Mutating a minibinder against VapC

The target is the tRNA(fMet)-specific endonuclease VapC from Planctomycetia.

Target sequence: MKFLLDTDICSANLKGHHAVCSRCAQYRGRLYASTVTVGELFTWALRSKAPPNRLADILAFLSEVTVLDLDWAVAWKFAEIRALLFDMGSPPPDMDLVNAATALVHGLTMVTHNTQV

Starting binder sequence: MREYIGTYKGELQLVLFRNPDGTYDVIVDEEPVEDYEEIPGEIDGYIFPSIIPNVAVFDDNIPDPRLLQNEEQARELFEEYGVDFDEFMEAVQ

Predicted complex (target, then binder):
Amino acid sequence: MKFLLDTDICSANLKGHHAVCSRCAQYRGRLYASTVTVGELFTWALRSKAPPNRLADILAFLSEVTVLDLDWAVAWKFAEIRALLFDMGSPPPDMDLVNAATALVHGLTMVTHNTQV
Amino acid sequence: MREYIGTYKGELQLVLFRNPDGTYDVIVDEEPVEDYEEIPGEIDGYIFPSIIPNVAVFDDNIPDPRLLQNEEQARELFEEYGVDFDEFMEAVQ
């Protein structure tokens, strides 16, 4: 099983959330992220209140995941999902749709942060 | 920034980090999930397998990390769980 991480999971790992860290360590070599997630992590590092070491931490984390581009196949799948959700009248944010499309094209399982505990 | 050293995988899982100040963090998971169960993703209660990806929920039922003052204490913790620390460190290089 190969996992697509979103920004919330990546940031939880970088913040030291121990359950997320344990799972990311367990599944090393099976972790993926989209370039839109990379862009969001870099945004987090470039905010005025970000500590100076955050960018280095993000780069170290990204060296351990496979980053997937928004290519033509992902763009087509994104359009399919987005059109369906527009017809249903309740689309989620476009960045979430890019991640969903990336997961479908590459056969990845999306990861969610369980808040029950 | 703490440095990831390695992961022991057996009946339990131990994840070892080294902190910049020379201390160590160890995450102990006594009941690791080998493979997550995929569940159908959904939007507004609809399930479209070719359109909505499956999801996995990372369980956060893991105790807080053990903060250890030095390598000797990390060794003692690994040995408490029946793991040969020297073999572990040699394997992770």
């Amino acid at each position: 099983m190969k996992f697509l991480l979103d920004t919330d999971i990546c940031s939880a790992n970088l913040k030291g959330h121990h359950a997320v860290c344990s799972r990311c360590a367990q599944y090393r070599g099976r972790l993926y992220a989209s370039t839109v997630t990379v862009g969001e992590l870099f945004t987090w590092a470039l905010r005025s209140k970000a500590p100076p070491n955050r960018l280095a931490d993000i780069l170290a984390f990204l060296s351990e995941v496979t980053v997937l581009d928004l290519d033509w196949a992902v763009a087509w799948k994104f359009a399919e999902i987005r059109a369906l959700l527009f017809d249903m009248g309740s689309p989620p944010p476009d960045m979430d749709l890019v991640n969903a499309a990336t997961a479908l094209v590459h056969g990845l399982t999306m990861v969610t942060h369980n808040t029950q505990v | 920034m703490r440095e990831y050293i390695g992961t022991y995988k057996g009946e339990l899982q131990l994840v070892l980090f080294r902190n910049p100040d020379g201390t160590y963090d160890v995450i102990v998971d006594e009941e690791p999930v080998e493979d997550y169960e995929e569940i159908p993703g959904e939007i507004d209660g609809y399930i479209f397998p070719s359109i909505i990806p499956n999801v996995a929920v990372f369980d956060d039922n893991i105790p807080d990390p053990r903060l250890l003052q030095n390598e000797e204490q990390a060794r003692e913790l690994f040995e408490e769980y029946g793991v040969d620390f020297d073999e572990f460190m040699e394997a992770v290089q």

Every structure and outcome here is computed, and none has been measured.

Trial 1 applies p.Ile27Thr to the template, meaning the best design so far, initially the starting binder. Ile27, in the binder's third strand, rests against the target's helical His18 and Ser22. With threonine, would the modelled grip be firmer?

Prediction: No, less firm. The binder has no reliable placement. Threonine keeps the branched shape but is smaller and polar, so it probably covers this helix poorly.

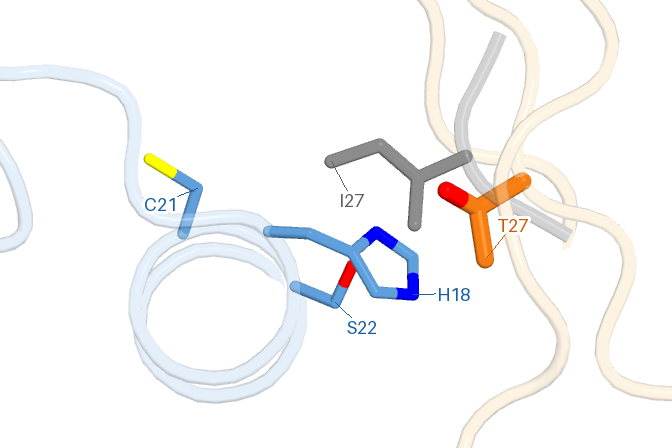
The p.Ile27Thr site with target His18, Cys21 and Ser22, showing the old side chain in gray, the new in orange and the target's residues in blue. Dashes in these pictures mark polar contacts in a single prediction; the text counts only contacts that most of the models share.

Trial 2 is p.Val33His + p.Ile62Thr, both in binder loops. Val33's backbone hydrogen-bonds to target Gln26 and Tyr27. Ile62 lies against target His18, Ala19 and Arg23, with a backbone bond to His18. Is the predicted binder better, worse or equivalent?

Prediction: Worse. Its position becomes uncertain. Both mutations replace nonpolar groups with polar ones, and either could be responsible.

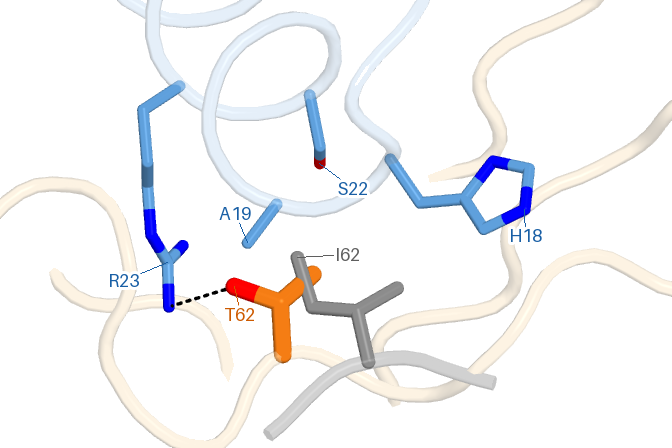
The p.Ile62Thr site with target His18, Ala19, Ser22 and Arg23.

Trial 3 is p.Thr7Ile + p.Ile43Met. Thr7, in the binder's first strand, grazes target Ala25, while loop residue Ile43 meets target Leu85. How does the predicted affinity compare with the template's?

Prediction: It outperforms the template and replaces it. Ile7 settles against target Ala25 and Gln26, Met43 keeps Leu85, and binder Tyr4 reaches Ala25, although binder Gln13 loses its hydrogen bonding to target Ser22. Added nonpolar contact may explain the gain, but neither mutation can claim it alone.

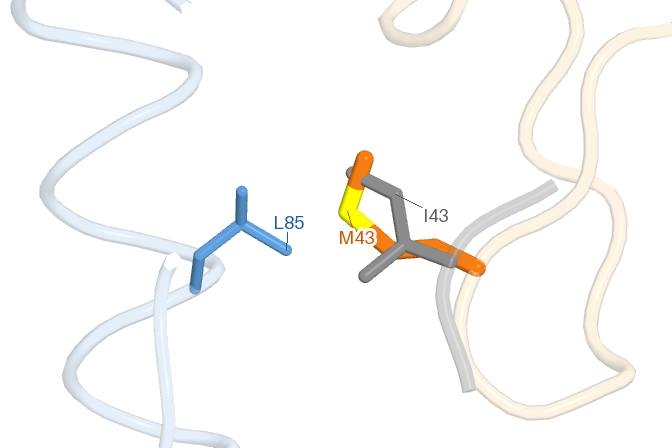
The p.Ile43Met site with target Leu85.

Trial 4 is p.Ile7Gln, changing the strand residue that now covers target Ala25 and Gln26. Would the modelled hold be tighter?

Prediction: No, far looser. No dependable pose emerges. Threonine and isoleucine both branch near the backbone, which suits a strand, whereas glutamine is long, flexible and polar, probably a poor match for the target's alanine.

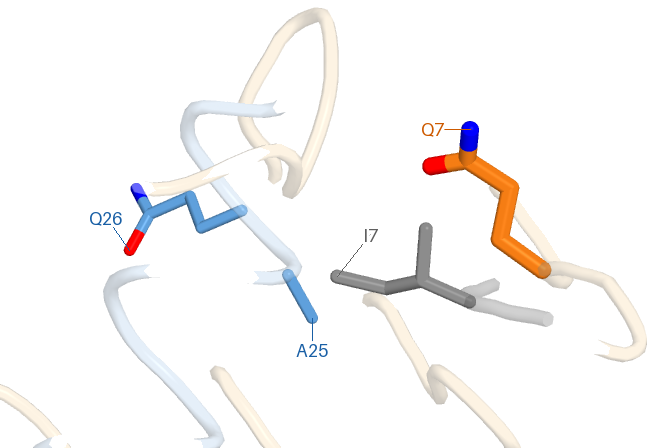
The p.Ile7Gln variant laid onto the earlier design's pose, with target Ala25 and Gln26.

Trial 5 is p.Val33Ala + p.Pro49Val, both in loops. Val33's backbone bonds to target Gln26, and Pro49 only brushes target Leu104. Should we expect a better, worse or equivalent binder?

Prediction: Worse. Ala33 keeps the backbone bond, Val49 makes no lasting contact, and binder Ile51 slips off target Ile81. Losing proline's rigidity may loosen that loop, though the smaller residue at 33 could also matter.

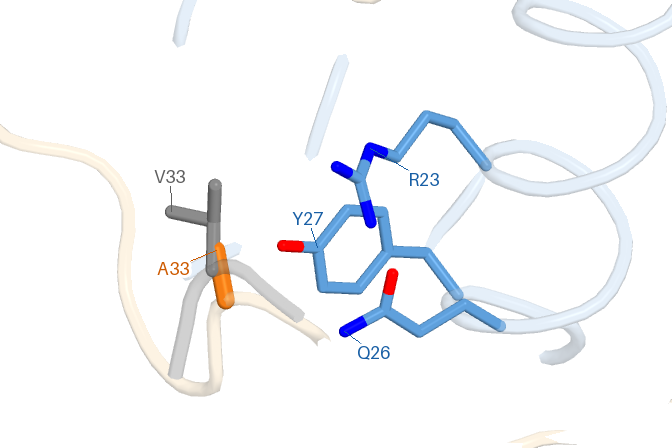
The p.Val33Ala site with target Arg23, Gln26 and Tyr27.

Trial 6 is p.Ala56Val. Ala56, in the binder's fourth strand, pairs backbone to backbone with target Met110 and Thr112. Where does the variant stand in predicted affinity?

Prediction: Ahead of the template, so it is carried forward. Val56 preserves the pairing and adds side-chain contact with target Phe3, Thr109 and Val111. Valine favors strands and likely fills space that alanine left empty.

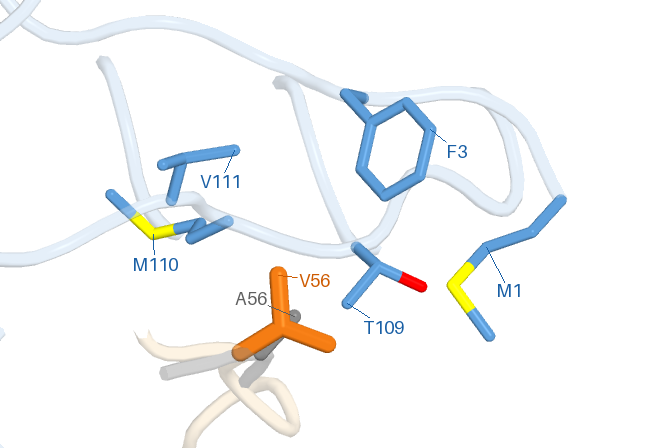
The p.Ala56Val site with target Met1, Phe3, Thr109, Met110 and Val111.

Trial 7 is p.Val33Ser + p.Glu42Ser, both in loops. Val33 now touches target Arg23 and bonds through its backbone to Gln26 and Tyr27. Glu42 pairs its backbone with target Thr115 and Val117, and also lies against and hydrogen-bonds to Thr115. Would the binder be expected to hold more firmly?

Prediction: No, much less firmly. The complex is poorly defined. Serine can make the same backbone bonds, so lost side-chain contact or looser loops are plausible causes, at either site.

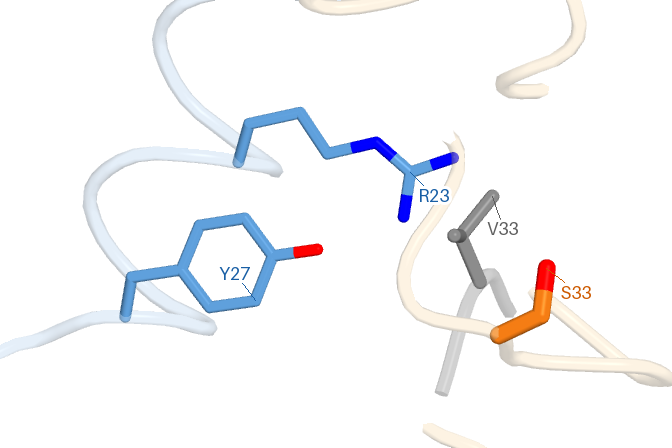
The p.Val33Ser site with target Arg23 and Tyr27.

Trial 8 is p.Tyr36Leu. Tyr36, in a binder loop, leans on target Arg23 and Tyr27 and hydrogen-bonds to Arg23. Is the computed result better, worse or equivalent?

Prediction: Better, and this becomes the template. Leu36 keeps only the contact with target Tyr27. Elsewhere, binder Arg2 gains a hydrogen bond to target His18, while binder Tyr4 leaves target Arg28. A smaller nonpolar side chain may let the binder seat more comfortably.

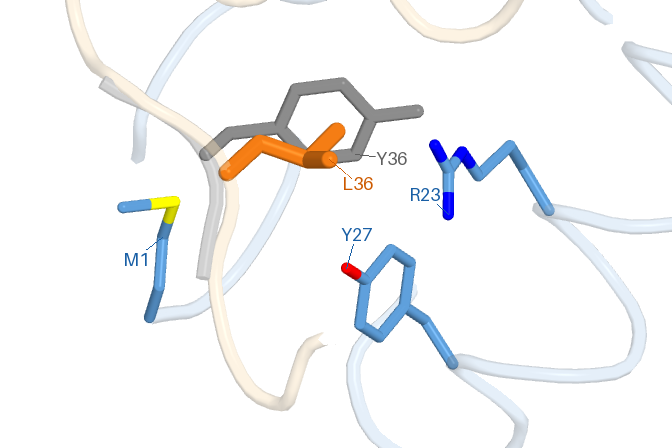
The p.Tyr36Leu site with target Met1, Arg23 and Tyr27.

Trial 9 is p.Asn54Lys. Asn54, in the fourth strand, meets target Met110 backbone to backbone. How does lysine compare in predicted affinity?

Prediction: It matches the template closely and is not adopted. The pairing survives, though binder Ile51 loses target Ile81. Since this position binds through its backbone, another polar side chain may make little difference.

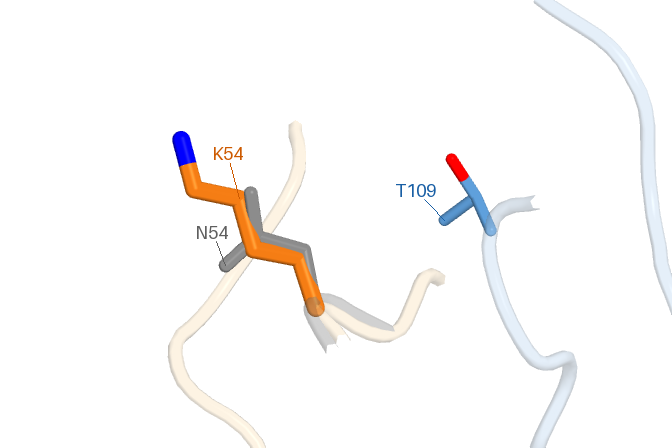
The p.Asn54Lys site with target Thr109.

Trial 10 is p.Gly41Glu + p.Phe58Asp, both in loops. Gly41 has no consistent target contact. Phe58 nestles among target Phe3, Leu5, Arg23, Tyr27 and Val111, with backbone bonds to Arg23 and Thr112. Would the modelled grip strengthen?

Prediction: No, it weakens greatly. The binder finds no trustworthy position. Burying a charge in a largely nonpolar pocket is the likely cost, but replacing the flexible glycine may contribute.

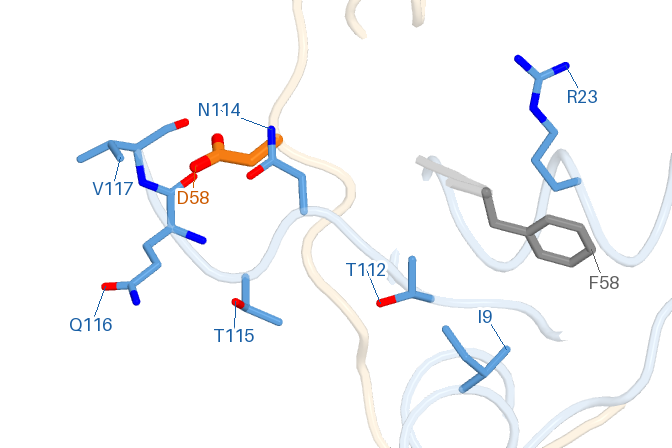
The p.Phe58Asp variant laid onto the earlier design's pose, with target residues including Ile9, Arg23 and Thr112.

Trial 11 is p.Met1Ser + p.Asp59Glu. The binder's terminal Met1 touches target Lys15. Its loop residue Asp59 lies against target His113 and Asn114 and hydrogen-bonds to the Asn114 backbone. Do we expect better, worse or equivalent binding?

Prediction: Better, and both mutations are kept. Ser1 has no stable contact, while Glu59 reaches target His17 and Ala19 and hydrogen-bonds to His113. Glutamate's extra length may help bridge these regions, though its effect is not isolated.

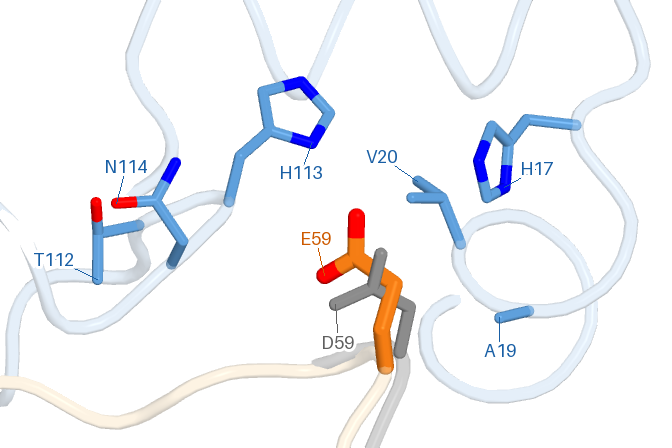
The p.Asp59Glu site with target residues including His17, Ala19, His113 and Asn114.

Trial 12 is p.Leu36Phe, at the loop position resting on target Tyr27. How does its predicted affinity measure up?

Prediction: It falls short of the template. Phe36 touches more of the target, namely Met1, Phe3, Arg23 and Tyr27, but binder Glu34 loses its salt bridge to target Arg30. Tyrosine also ranks below leucine here, suggesting that an aromatic ring crowds this spot.

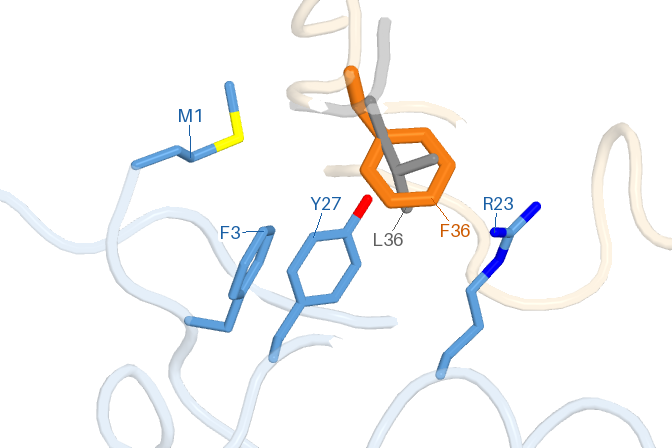
The p.Leu36Phe site with target Met1, Phe3, Arg23 and Tyr27.

Trial 13 is p.Val33Ile, where the binder's loop backbone bonds to target Gln26 and Tyr27. Would the computed hold be firmer?

Prediction: No, about as firm as before, so valine stays. Ile33 makes the same bonds. Its similar branched, nonpolar side chain probably preserves the loop's shape.

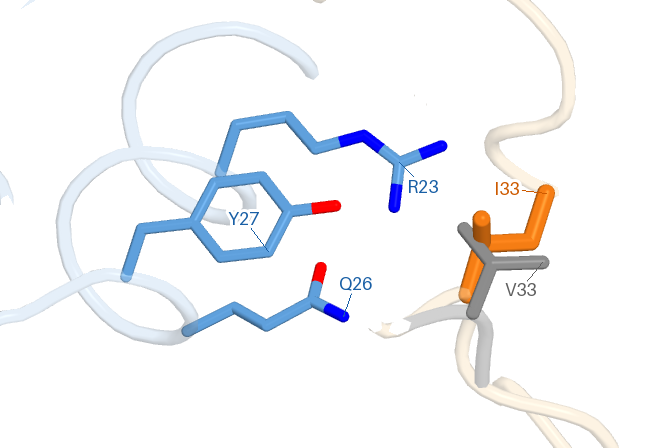
The p.Val33Ile site with target Arg23, Gln26 and Tyr27.

Trial 14 is p.Gln13Ser + p.Asn54Leu. Gln13, in the second strand, lies against target Gln26, and Asn54 pairs with the target's Met110 backbone. Is the modelled binder better, worse or equivalent?

Prediction: Far worse. Its placement is unresolved. Serine may be too short to reach target Gln26, or leucine may be unwelcome where polar asparagine and lysine both serve.

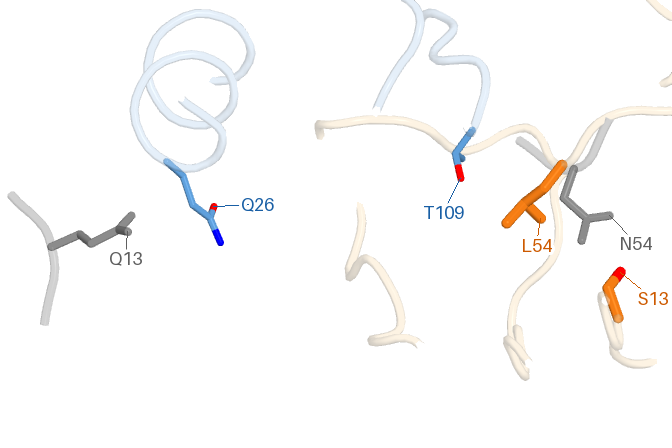
The p.Gln13Ser + p.Asn54Leu sites with target Gln26 and Thr109.

Trial 15 is p.Tyr4Ile + p.Asp25Glu. Tyr4, in the first strand, covers target Cys21 and Ala25. Asp25, in the third, touches and hydrogen-bonds to target His18. How does the expected affinity compare?

Prediction: It falls far below the template's. Ile4 retains only target Cys21, Glu25 keeps the hydrogen bond but not the close fit, and binder Ile7 loses target Gln26. Both mutations seem to thin the cover over this helix.

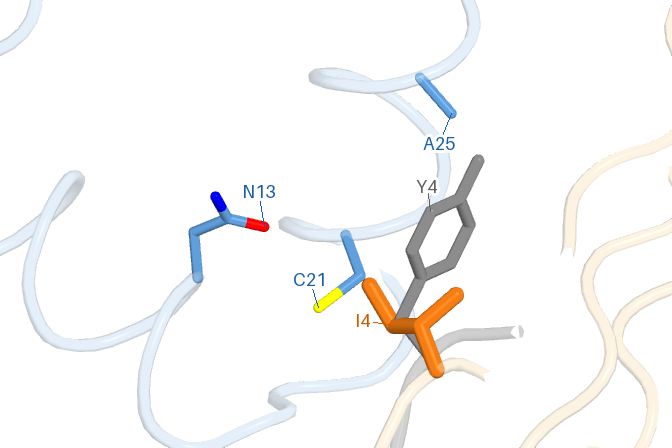
The p.Tyr4Ile site with target Asn13, Cys21 and Ala25.

Trial 16 is p.Glu34Trp. Glu34, in a binder loop, holds target Arg30 through a salt bridge and a backbone hydrogen bond. Would tryptophan tighten the predicted grip?

Prediction: No, it is far weaker. Trp34's backbone bonds to target Tyr27 instead, and binder Asp35 lets go of target Met1. The bulky, neutral ring cannot replace the charge pair and probably shifts the loop.

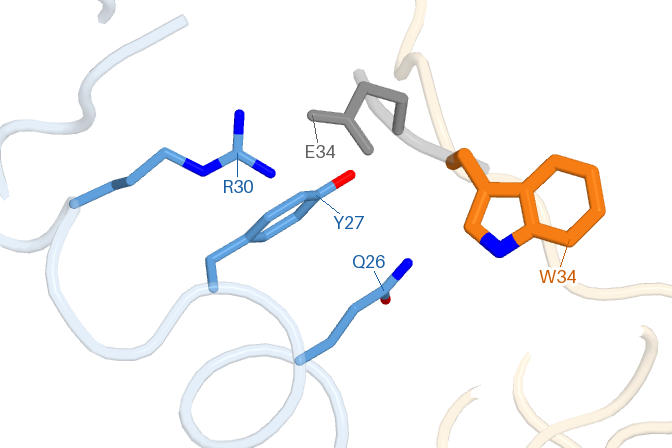
The p.Glu34Trp site with target Gln26, Tyr27 and Arg30.

Trial 17 is p.Pro32Tyr + p.Phe58Met, both in loops. Pro32 skims target Gln26, while Phe58 fills the pocket of target Phe3, Leu5, Arg23, Tyr27 and Val111. Is the computed outcome better, worse or equivalent?

Prediction: Far worse. Tyr32 still only skims Gln26. Met58 keeps target Arg23 and Val111 but trades Phe3, Leu5 and Tyr27 for Ile9 and Val20, and binder Asp25 loses its bond to target His18. The pocket may need a ring, although removing the proline could also hurt.

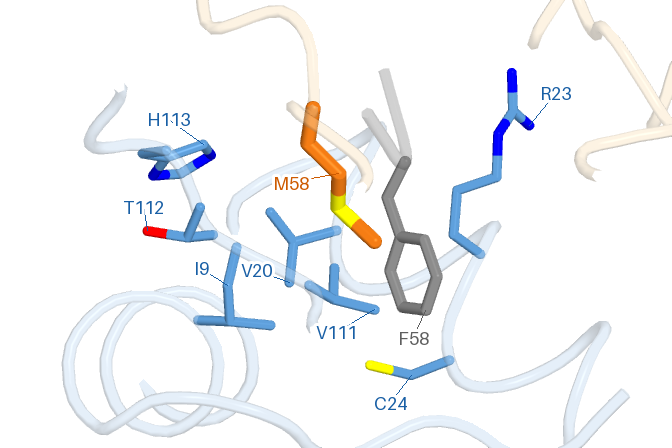
The p.Phe58Met site with target residues including Ile9, Val20, Arg23 and Val111.

The best design overall comes from trial 11 and carries p.Met1Ser + p.Thr7Ile + p.Tyr36Leu + p.Ile43Met + p.Ala56Val + p.Asp59Glu. It is predicted to bind far better than the starting binder, with a confidently modelled interface.

Final binder sequence: SREYIGIYKGELQLVLFRNPDGTYDVIVDEEPVEDLEEIPGEMDGYIFPSIIPNVVVFEDNIPDPRLLQNEEQARELFEEYGVDFDEFMEAVQ

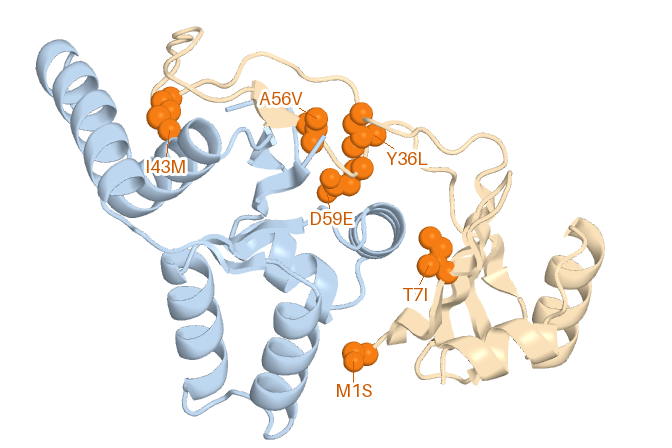
The whole final complex, with the target pale blue, the binder pale orange and side chains that differ from the start as orange spheres.

The predictions favor a binder whose fourth strand pairs with the target's backbone at Met110 and Thr112, with valine at binder position 56 and phenylalanine at 58 against target Phe3 and Val111. Binder position 54 accepts asparagine or lysine. Along the target helix from His18 to Tyr27, they favor isoleucine at binder positions 7 and 27, leucine at 36, and valine or isoleucine at 33. Binder Glu34 supplies a negative charge for target Arg30.

Binder Tyr4, Met43 and Glu59 also belong to the favored design, though each is tested only alongside another mutation. Binder Phe48, Ile51 and Pro53, never varied, cover a nonpolar target surface that includes Ile81, Leu85 and Leu104.

The predictions argue against glutamine at binder position 7, threonine at 27, aromatic rings at 36 and tryptophan at 34 and, less certainly, against giving up the ring at 58. Extra contacts alone do not ensure better predicted binding, especially when they come at the cost of the salt bridge to target Arg30.